The target is a YchJ family protein from Actinomycetes.

Target sequence: MPATTAEALMRSRFTAYVLGDEDHLFRSWHPRTRPPGPYCHPGTRWTRLEIHEVVEAGAPTGAGLPGPGEAIVDFTAHCTTSDMRGRPVGDALHERSLFRRRGGRWVYVEAVGDDSRGRRG

Starting binder sequence: DEKEEIVKAMRYAQRNFKSYVDAFRYFLEKVKKYPKIGKPFASLEKFIEEAEEKGLSDDELEKILEKRFARLRRAFLRLFFRGPRSQ

The predicted pose of the binder on its target:
Amino acid sequence: MPATTAEALMRSRFTAYVLGDEDHLFRSWHPRTRPPGPYCHPGTRWTRLEIHEVVEAGAPTGAGLPGPGEAIVDFTAHCTTSDMRGRPVGDALHERSLFRRRGGRWVYVEAVGDDSRGRRG
Amino acid sequence: DEKEEIVKAMRYAQRNFKSYVDAFRYFLEKVKKYPKIGKPFASLEKFIEEAEEKGLSDDELEKILEKRFARLRRAFLRLFFRGPRSQ
Repeated sequence: MPATTAEALMRSRFTAYVLGDEDHLFRSWHPRTRPPGPYCHPGTRWTRLEIHEVVEAGAPTGAGLPGPGEAIVDFTAHCTTSDMRGRPVGDALHERSLFRRRGGRWVYVEAVGDDSRGRRG
Repeated sequence: DEKEEIVKAMRYAQRNFKSYVDAFRYFLEKVKKYPKIGKPFASLEKFIEEAEEKGLSDDELEKILEKRFARLRRAFLRLFFRGPRSQ
């Protein structure tokens, strides 16, 4: 079933990273921005997704984005990885990601850059 | 591809060296040939050379290198998690 919101898509993509579901990641990525695979790093275990904000067309003023059929999801993805000696270390990726509705389904487009207000990334 | 080769180099380094600095040197040697991913690591190679000439211990180097490597590792993980902004 295609995701009905950008948030639902982001959650499904995070699950795909957890499970190693390369096909879901490929199919949910906008073709213009999709990199070559693989998408799942075997030395990293994704453990938790925190969604901080979802910004859609008609949302209160914040970033001046997005347009109709677009959304931004602001999140932190937490993981366990390892250092150069193989010791476990925790890390996290904080991202603002643009999603676009195309042909009745949502796809991931790209990370959006730093905002001038200094939301750190 | 480059991503898979970098993963292999990391695993080998983790398994085959007792010293963090020695493992890191092996990793840098293997990845510096990759123009897109290896370029950010090139400055670390020179840094290690300079730090050793100044007499920093392996323990001192490990702390500094891990901080710098963690940033590059995060950037590398982003290549799996997202693509470049434009092609």

All structures and binding outcomes described here were computed, not measured.

Trial 1 combined Arg78Tyr and Gly83Phe. In the binder's fourth helix, Arg78 lay against target Leu93 and formed a salt bridge with Glu95, while Gly83, in a loop, grazed target Trp29 and Pro35. Predicted affinity fell sharply, and the starting design remained the incumbent. Tyr78 kept Leu93 and hydrogen-bonded to the His94 backbone, and Phe83 rested on Pro35. Losing the salt bridge may have mattered, as may the loss of binder Lys3's hydrogen bonds to the target backbone at Pro36 and Pro38.

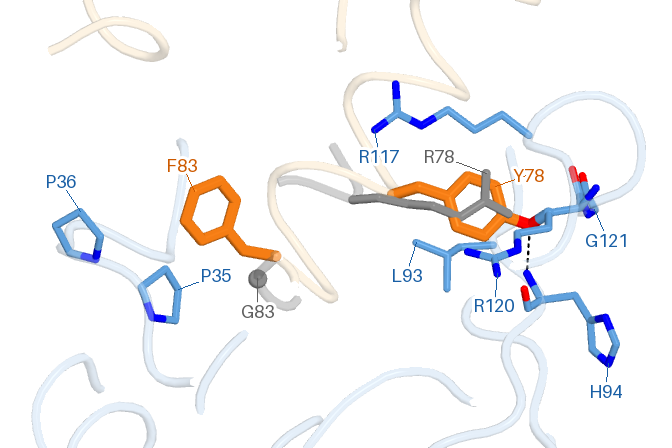
Arg78Tyr and Gly83Phe near target Pro35, Leu93 and His94, with old side chains gray, new ones orange and target residues blue. These views use one predicted model apiece and draw its polar contacts as dashes; a bond that most other predictions lack is treated as absent in the text.

Trial 2 made the replacement Asp1Ser at the binder's N-terminus, which only brushed target Gly37 and Pro38. The modelled interface improved, and this design became the incumbent. Ser1 touched those residues just as lightly, and binder Ala23 gained contact with target Met84. The local contacts do not explain the gain.

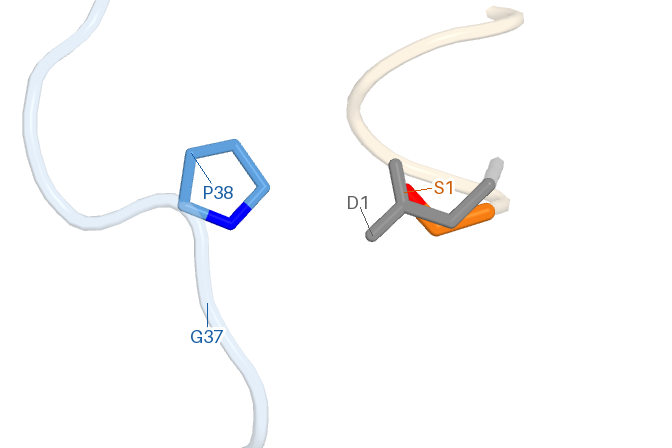
Asp1Ser beside target Gly37 and Pro38.

Trial 3 tested Glu62Ile in the fourth helix, where the glutamate formed salt bridges with target Arg85 and Arg87. Predicted affinity decreased greatly, and Glu62 stayed. The binder could no longer be placed reliably, probably because a hydrocarbon side chain offers the two arginines no countercharge.

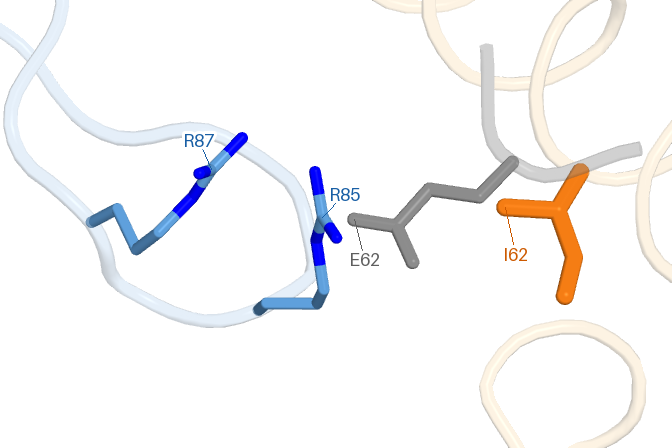
Glu62Ile with target Arg85 and Arg87.

Trial 4 paired Ser1Lys, at that lightly touching terminus, with Gln14Leu in the first helix. Gln14 hydrogen-bonded to target Ser82 and the Asp83 backbone and lay against Met84 and Gly86. The pair was computed to be highly unfavorable and was discarded. No dependable binding pose emerged. Leucine's side chain cannot form hydrogen bonds, which makes it the likelier cause, though it was not tested alone.

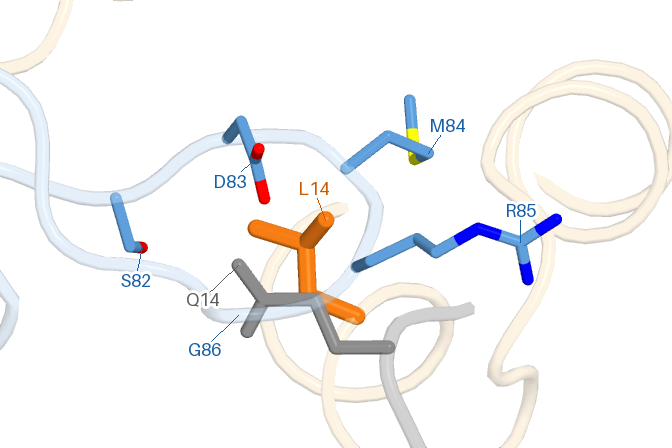
Gln14Leu, laid onto the earlier design's pose, with target Ser82, Asp83, Met84 and Gly86.

Trial 5 introduced Tyr20Asn in the second helix, where the ring rested on target Met84 and Arg85. The modelled interface deteriorated badly, so Tyr20 was retained. Asn20 hydrogen-bonded to Arg85 but no longer reached Met84, which also lost contact with binder Met10 and Ala23. Covering the hydrophobic methionine was apparently worth more than a new polar contact.

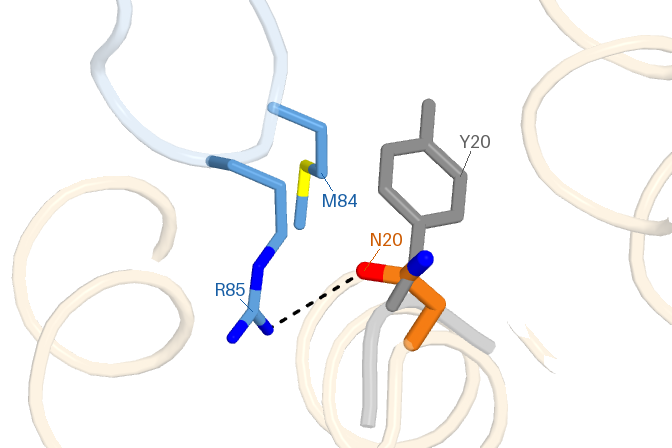
Tyr20Asn with target Met84 and Arg85.

Trial 6 joined Met10Phe and Phe80Leu. Binder Met10, in the first helix, touched target Met84, and Phe80, in the fourth, spanned target Pro38 through His41. Predicted affinity decreased, and the incumbent stood. Phe10 touched Asp83 as well as Met84. Leu80 gained a backbone hydrogen bond to target Tyr17 and kept Tyr39 and His41, but lost Pro38 and Cys40. Leucine may cover this loop less well than a broad ring.

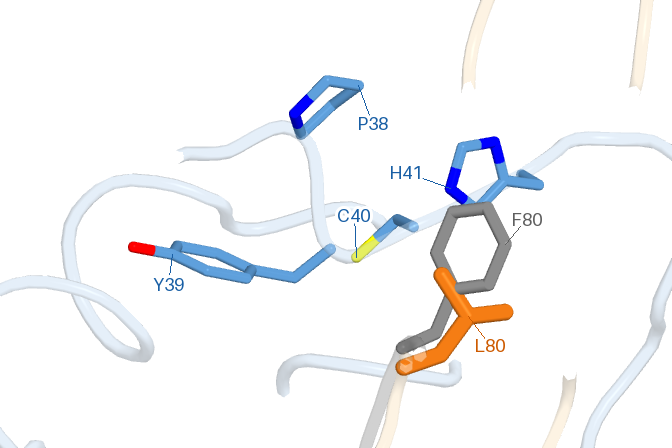
Phe80Leu with target Pro38, Tyr39, Cys40 and His41.

Trial 7 brought together Phe17Trp, Asp58Gln and Arg82Met. The binder's loop residue Phe17 skimmed target Arg85. In the fourth helix, Asp58 formed a salt bridge with that arginine, and Arg82 touched target Ala111. The set was expected to hurt considerably and was dropped. Met82 reached Glu95, Tyr108 and Ala111, but neither Trp17 nor Gln58 held a lasting contact. Removing a charged partner of Arg85 is one plausible cause.

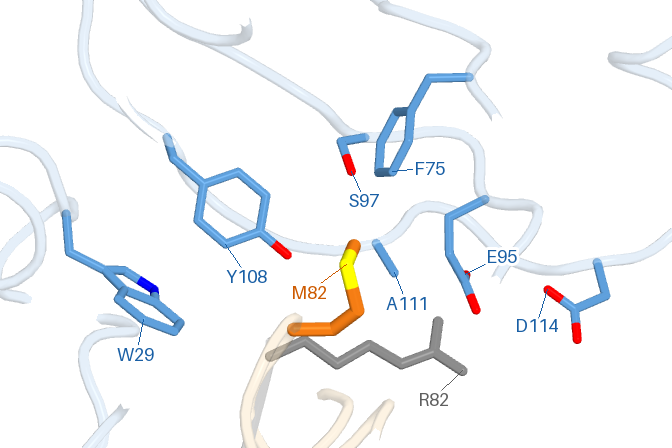
Arg82Met with target Glu95, Tyr108 and Ala111.

Trial 8 combined Met10Phe, Phe24Ile and Arg82Ser. Binder Met10 and the second helix's Phe24 both touched target Met84, while Arg82 touched target Ala111. Predicted affinity rose, and all three replacements entered the incumbent. Phe10 and Ile24 kept hydrophobic contact with Met84, binder Ala13 joined them, and the new serine hydrogen-bonded to target Glu95. A better fit around the methionine or the new hydrogen bond could be responsible. Met10Phe had also appeared in trial 6, so its own effect remained unclear.

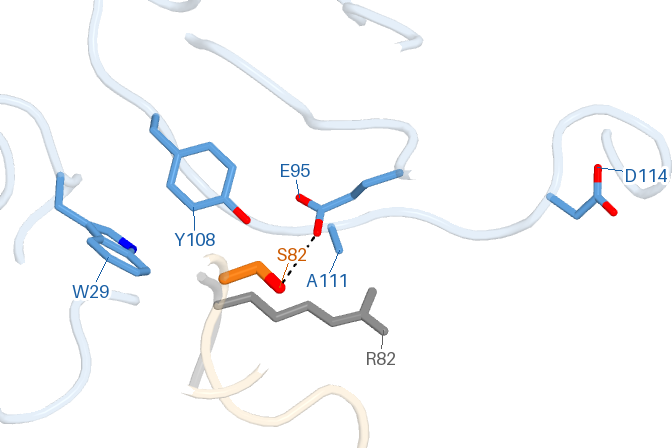
Arg82Ser with target Glu95, Tyr108 and Ala111.

Trial 9 made Glu62Gln, Arg74Tyr and Phe76Trp, all in the fourth helix. Glu62 paired with target Arg85 and Arg87. Arg74 formed a salt bridge with target Asp91, hydrogen-bonded to the Ala92 backbone and touched Leu93, while Phe76 lay on target His41. Predicted affinity fell steeply, leaving the incumbent in place. Trp76 kept His41, but Tyr74 held only Leu93 and Gln62 made no persistent contact. The binder's Asp58 also lost Arg85, so missing salt bridges offer a likely explanation.

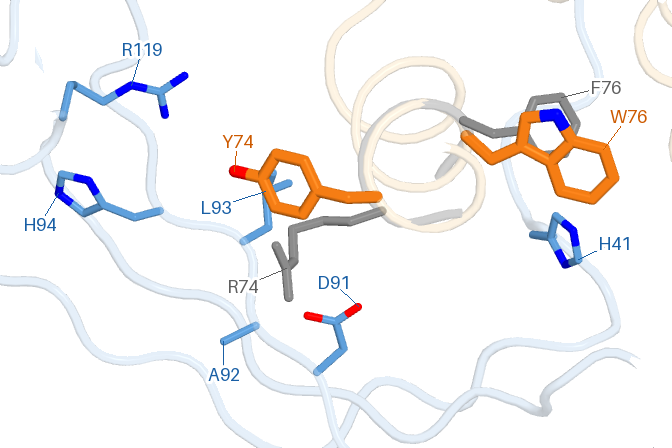
Arg74Tyr and Phe76Trp with target His41, Asp91, Ala92 and Leu93.

Trial 10 paired Ala23Lys with Leu77Ile. Ala23, in the second helix, touched target Met84, and Leu77, in the fourth, touched target His41, Thr44 and Trp46. The combination was computed to be favorable and became the incumbent. Lys23 lay against Met84, presumably through its hydrocarbon stem, and Ile77 kept His41 and Trp46 while giving up Thr44. These contacts show no clear source for the gain.

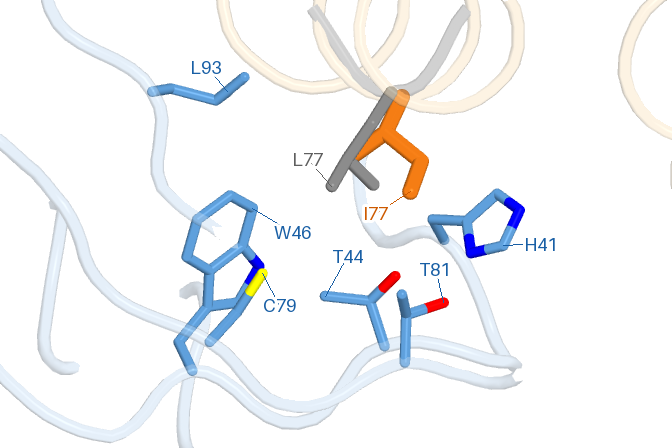
Leu77Ile with target His41, Thr44 and Trp46.

Trial 11 tested Gln14Glu with Ile77Val. Gln14 hydrogen-bonded to target Ser82 and the Asp83 backbone and touched Met84, while Ile77 rested on target His41 and Trp46. The modelled interface deteriorated severely, and neither replacement was kept. The binder's position became uncertain. Glutamate lacks the amide's hydrogen-bond donor and would bring negative charge near Asp83, and the shorter valine may also have loosened the packing.

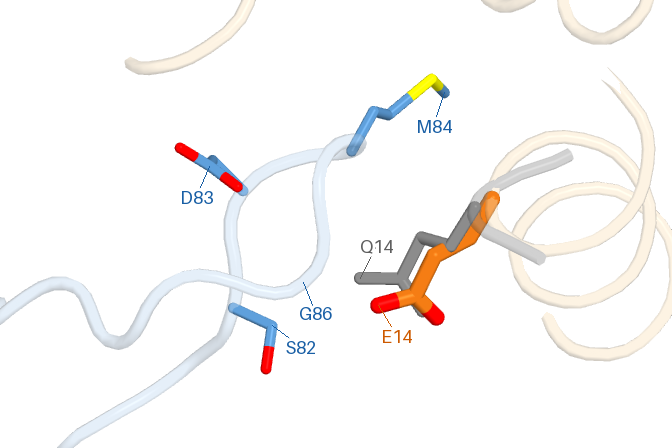
Gln14Glu with target Ser82, Asp83 and Met84.

Trial 12 combined Glu62Arg, Phe69Arg and Pro84Ala. Glu62 paired with target Arg85 and Arg87, Phe69 in the same helix touched target Met84, and the binder's loop residue Pro84 grazed target Pro35. A large decrease in predicted affinity followed, and the incumbent held. No reliable complex was modelled. Arg62 would face two like charges and Arg69 would put a charge into the hydrophobic cluster around Met84, so either could have done the harm.

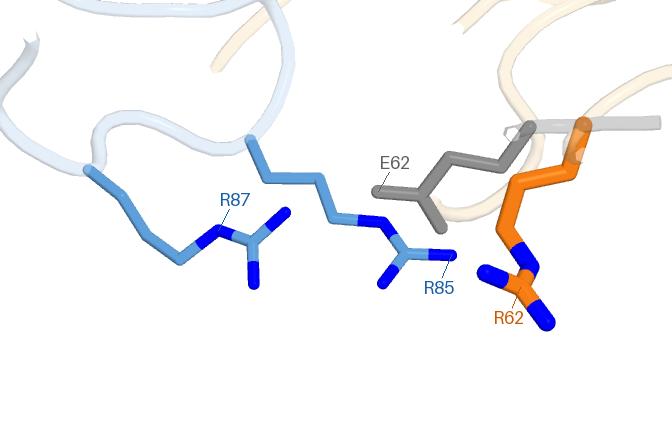
Glu62Arg with target Arg85 and Arg87.

Trial 13 introduced Lys23Glu, Arg74Lys and Phe76Arg. The original residues contacted target Met84, the Asp91 and Leu93 pair, and His41, respectively. Together the replacements were computed to be strongly unfavorable, and none was adopted. Without a trustworthy pose, the cause could not be located. Lysine kept the charge at position 74, but it may not reproduce arginine's reach, and Arg76 removed a ring from His41.

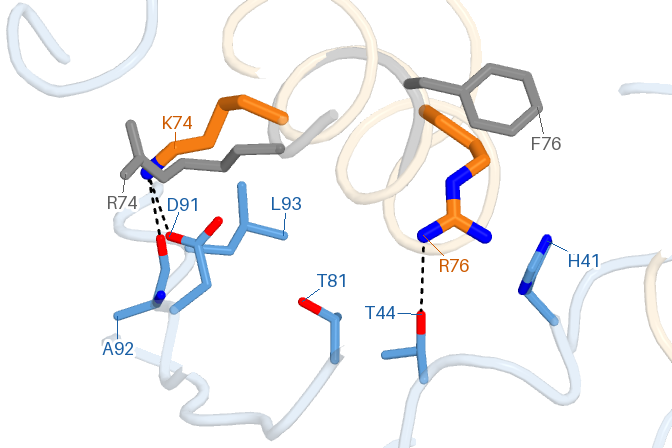
Arg74Lys and Phe76Arg with target His41, Asp91 and Leu93.

Trial 14 joined Arg11Pro and Lys23Arg. Arg11, in the first helix, made only slight contact with target Pro42, and Lys23 lay on target Met84. Predicted affinity fell a long way, so the incumbent was unchanged. Neither new residue kept a stable contact, binder Phe10 left Met84, and Gln14 lost its hydrogen bonds. Proline lacks the backbone NH that a helix needs and may have disturbed these neighbours.

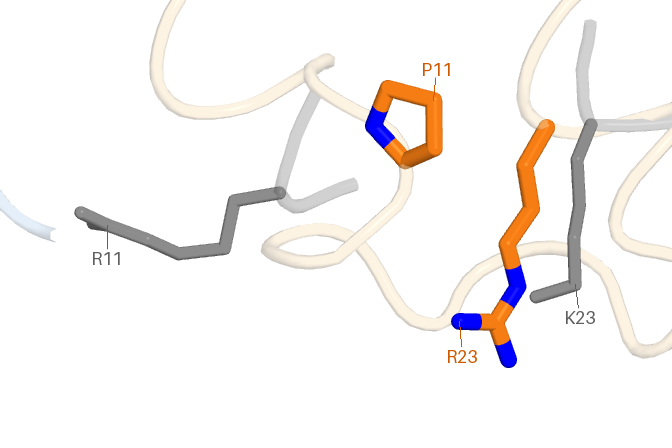
Lys23Arg and Arg11Pro, with the old binder laid onto the new pose and no target residue close enough to draw.

Trial 15 made the single replacement Glu66Lys in the fourth helix. Glu66 sat near the like-charged target Asp83 and hydrogen-bonded to the Met84 backbone. The modelled interface deteriorated greatly, and Glu66 stayed. The variant had no well-defined pose. Although lysine might have paired with Asp83, losing the glutamate's hydrogen bond or adding positive charge near target Arg87 may have cost more.

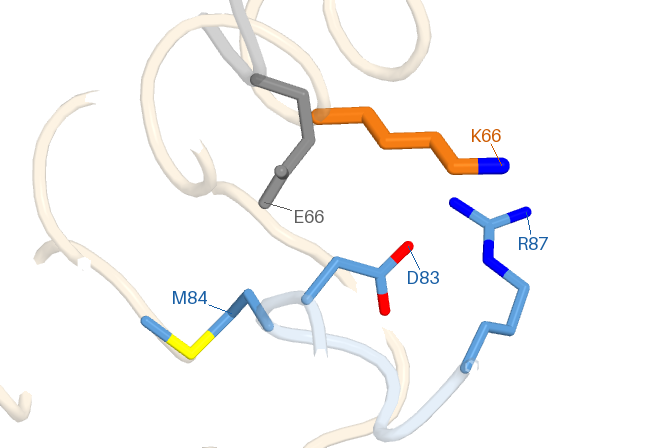
Glu66Lys, laid onto the earlier design's pose, with target Asp83, Met84 and Arg87.

Trial 16 paired Phe27Leu with Arg74Tyr. Phe27, in the second helix, touched target Met84, while Arg74 formed a salt bridge with target Asp91 and lay on Leu93. The pair was expected to hurt substantially and was set aside. Leu27 lost steady contact, Tyr74 again kept only Leu93, and binder Arg78 lost its salt bridge to target Glu95. Both thinner cover of Met84 and weaker charge pairing could have contributed.

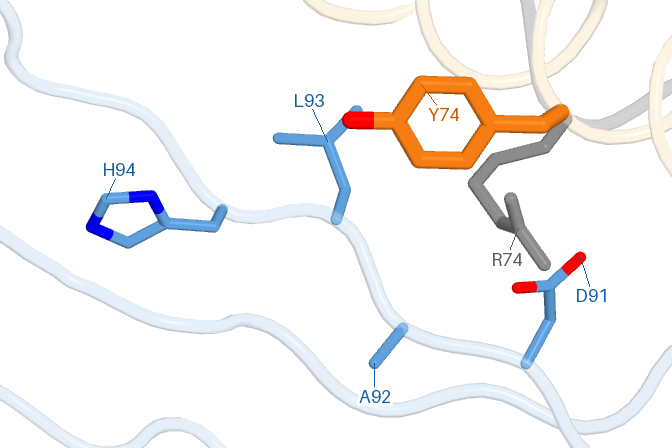
Arg74Tyr with target Asp91, Ala92, Leu93 and His94.

Trial 17 tested Gln14Asp, replacing the amide that hydrogen-bonded to target Ser82 and the Asp83 backbone and touched Met84. Predicted affinity decreased sharply, and Gln14 was retained. The binder again had no reliable placement. Like leucine and glutamate, aspartate has no side-chain hydrogen-bond donor, which suggests that the site needs glutamine's amide.

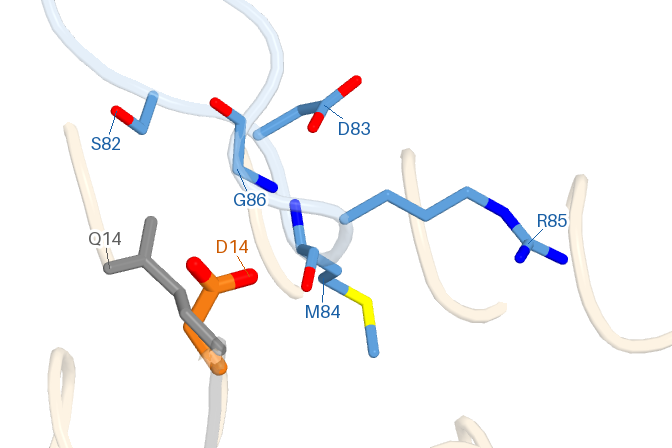
Gln14Asp with target Ser82, Asp83 and Met84.

The best design was the one from trial 10, carrying Asp1Ser, Met10Phe, Ala23Lys, Phe24Ile, Leu77Ile and Arg82Ser. Its interface was modelled with confidence and was computed to be far more favorable than that of the starting design.

Final binder sequence: SEKEEIVKAFRYAQRNFKSYVDKIRYFLEKVKKYPKIGKPFASLEKFIEEAEEKGLSDDELEKILEKRFARLRRAFIRLFFSGPRSQ

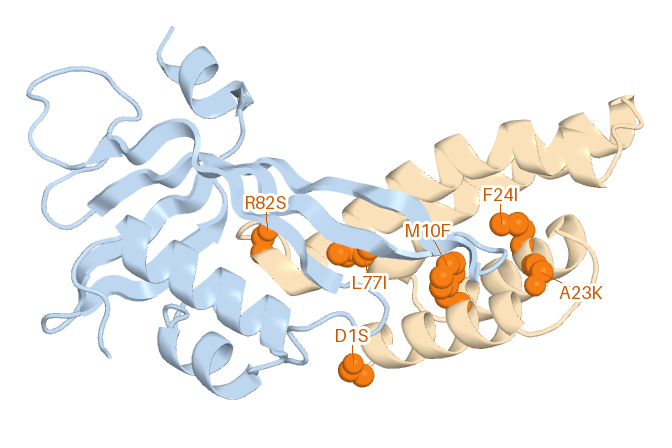
The final complex, with the target pale blue, the binder pale orange and side chains that differ from the start as orange spheres.

The predictions favor a binder that surrounds target Met84 with nonpolar surface, supplied here by Phe10, Tyr20, Ile24, Phe27, Phe69 and probably the stem of Lys23. Nearby, they favor glutamine at binder position 14 for hydrogen bonding, glutamate at 62 facing target Arg85 and Arg87, and glutamate at 66 for the Met84 backbone. Single replacements support Gln14, Tyr20, Glu62 and Glu66 most directly.

Evidence from combined replacements is less certain, but points to keeping binder Asp58 opposite target Arg85, arginines at 74 and 78 opposite target Asp91 and Glu95, and hydrophobic residues at 76, 77 and 80 around target His41. Binder Phe81, never varied, lay among target Met10, Tyr17, Trp46, Phe75, Ala77 and Leu93, a setting suited to a large hydrophobic side chain. The predictions argue against removing the acids that face the target's arginines, putting an acid or leucine at 14, shrinking Tyr20 to a small polar residue and, more tentatively, placing proline within the first helix.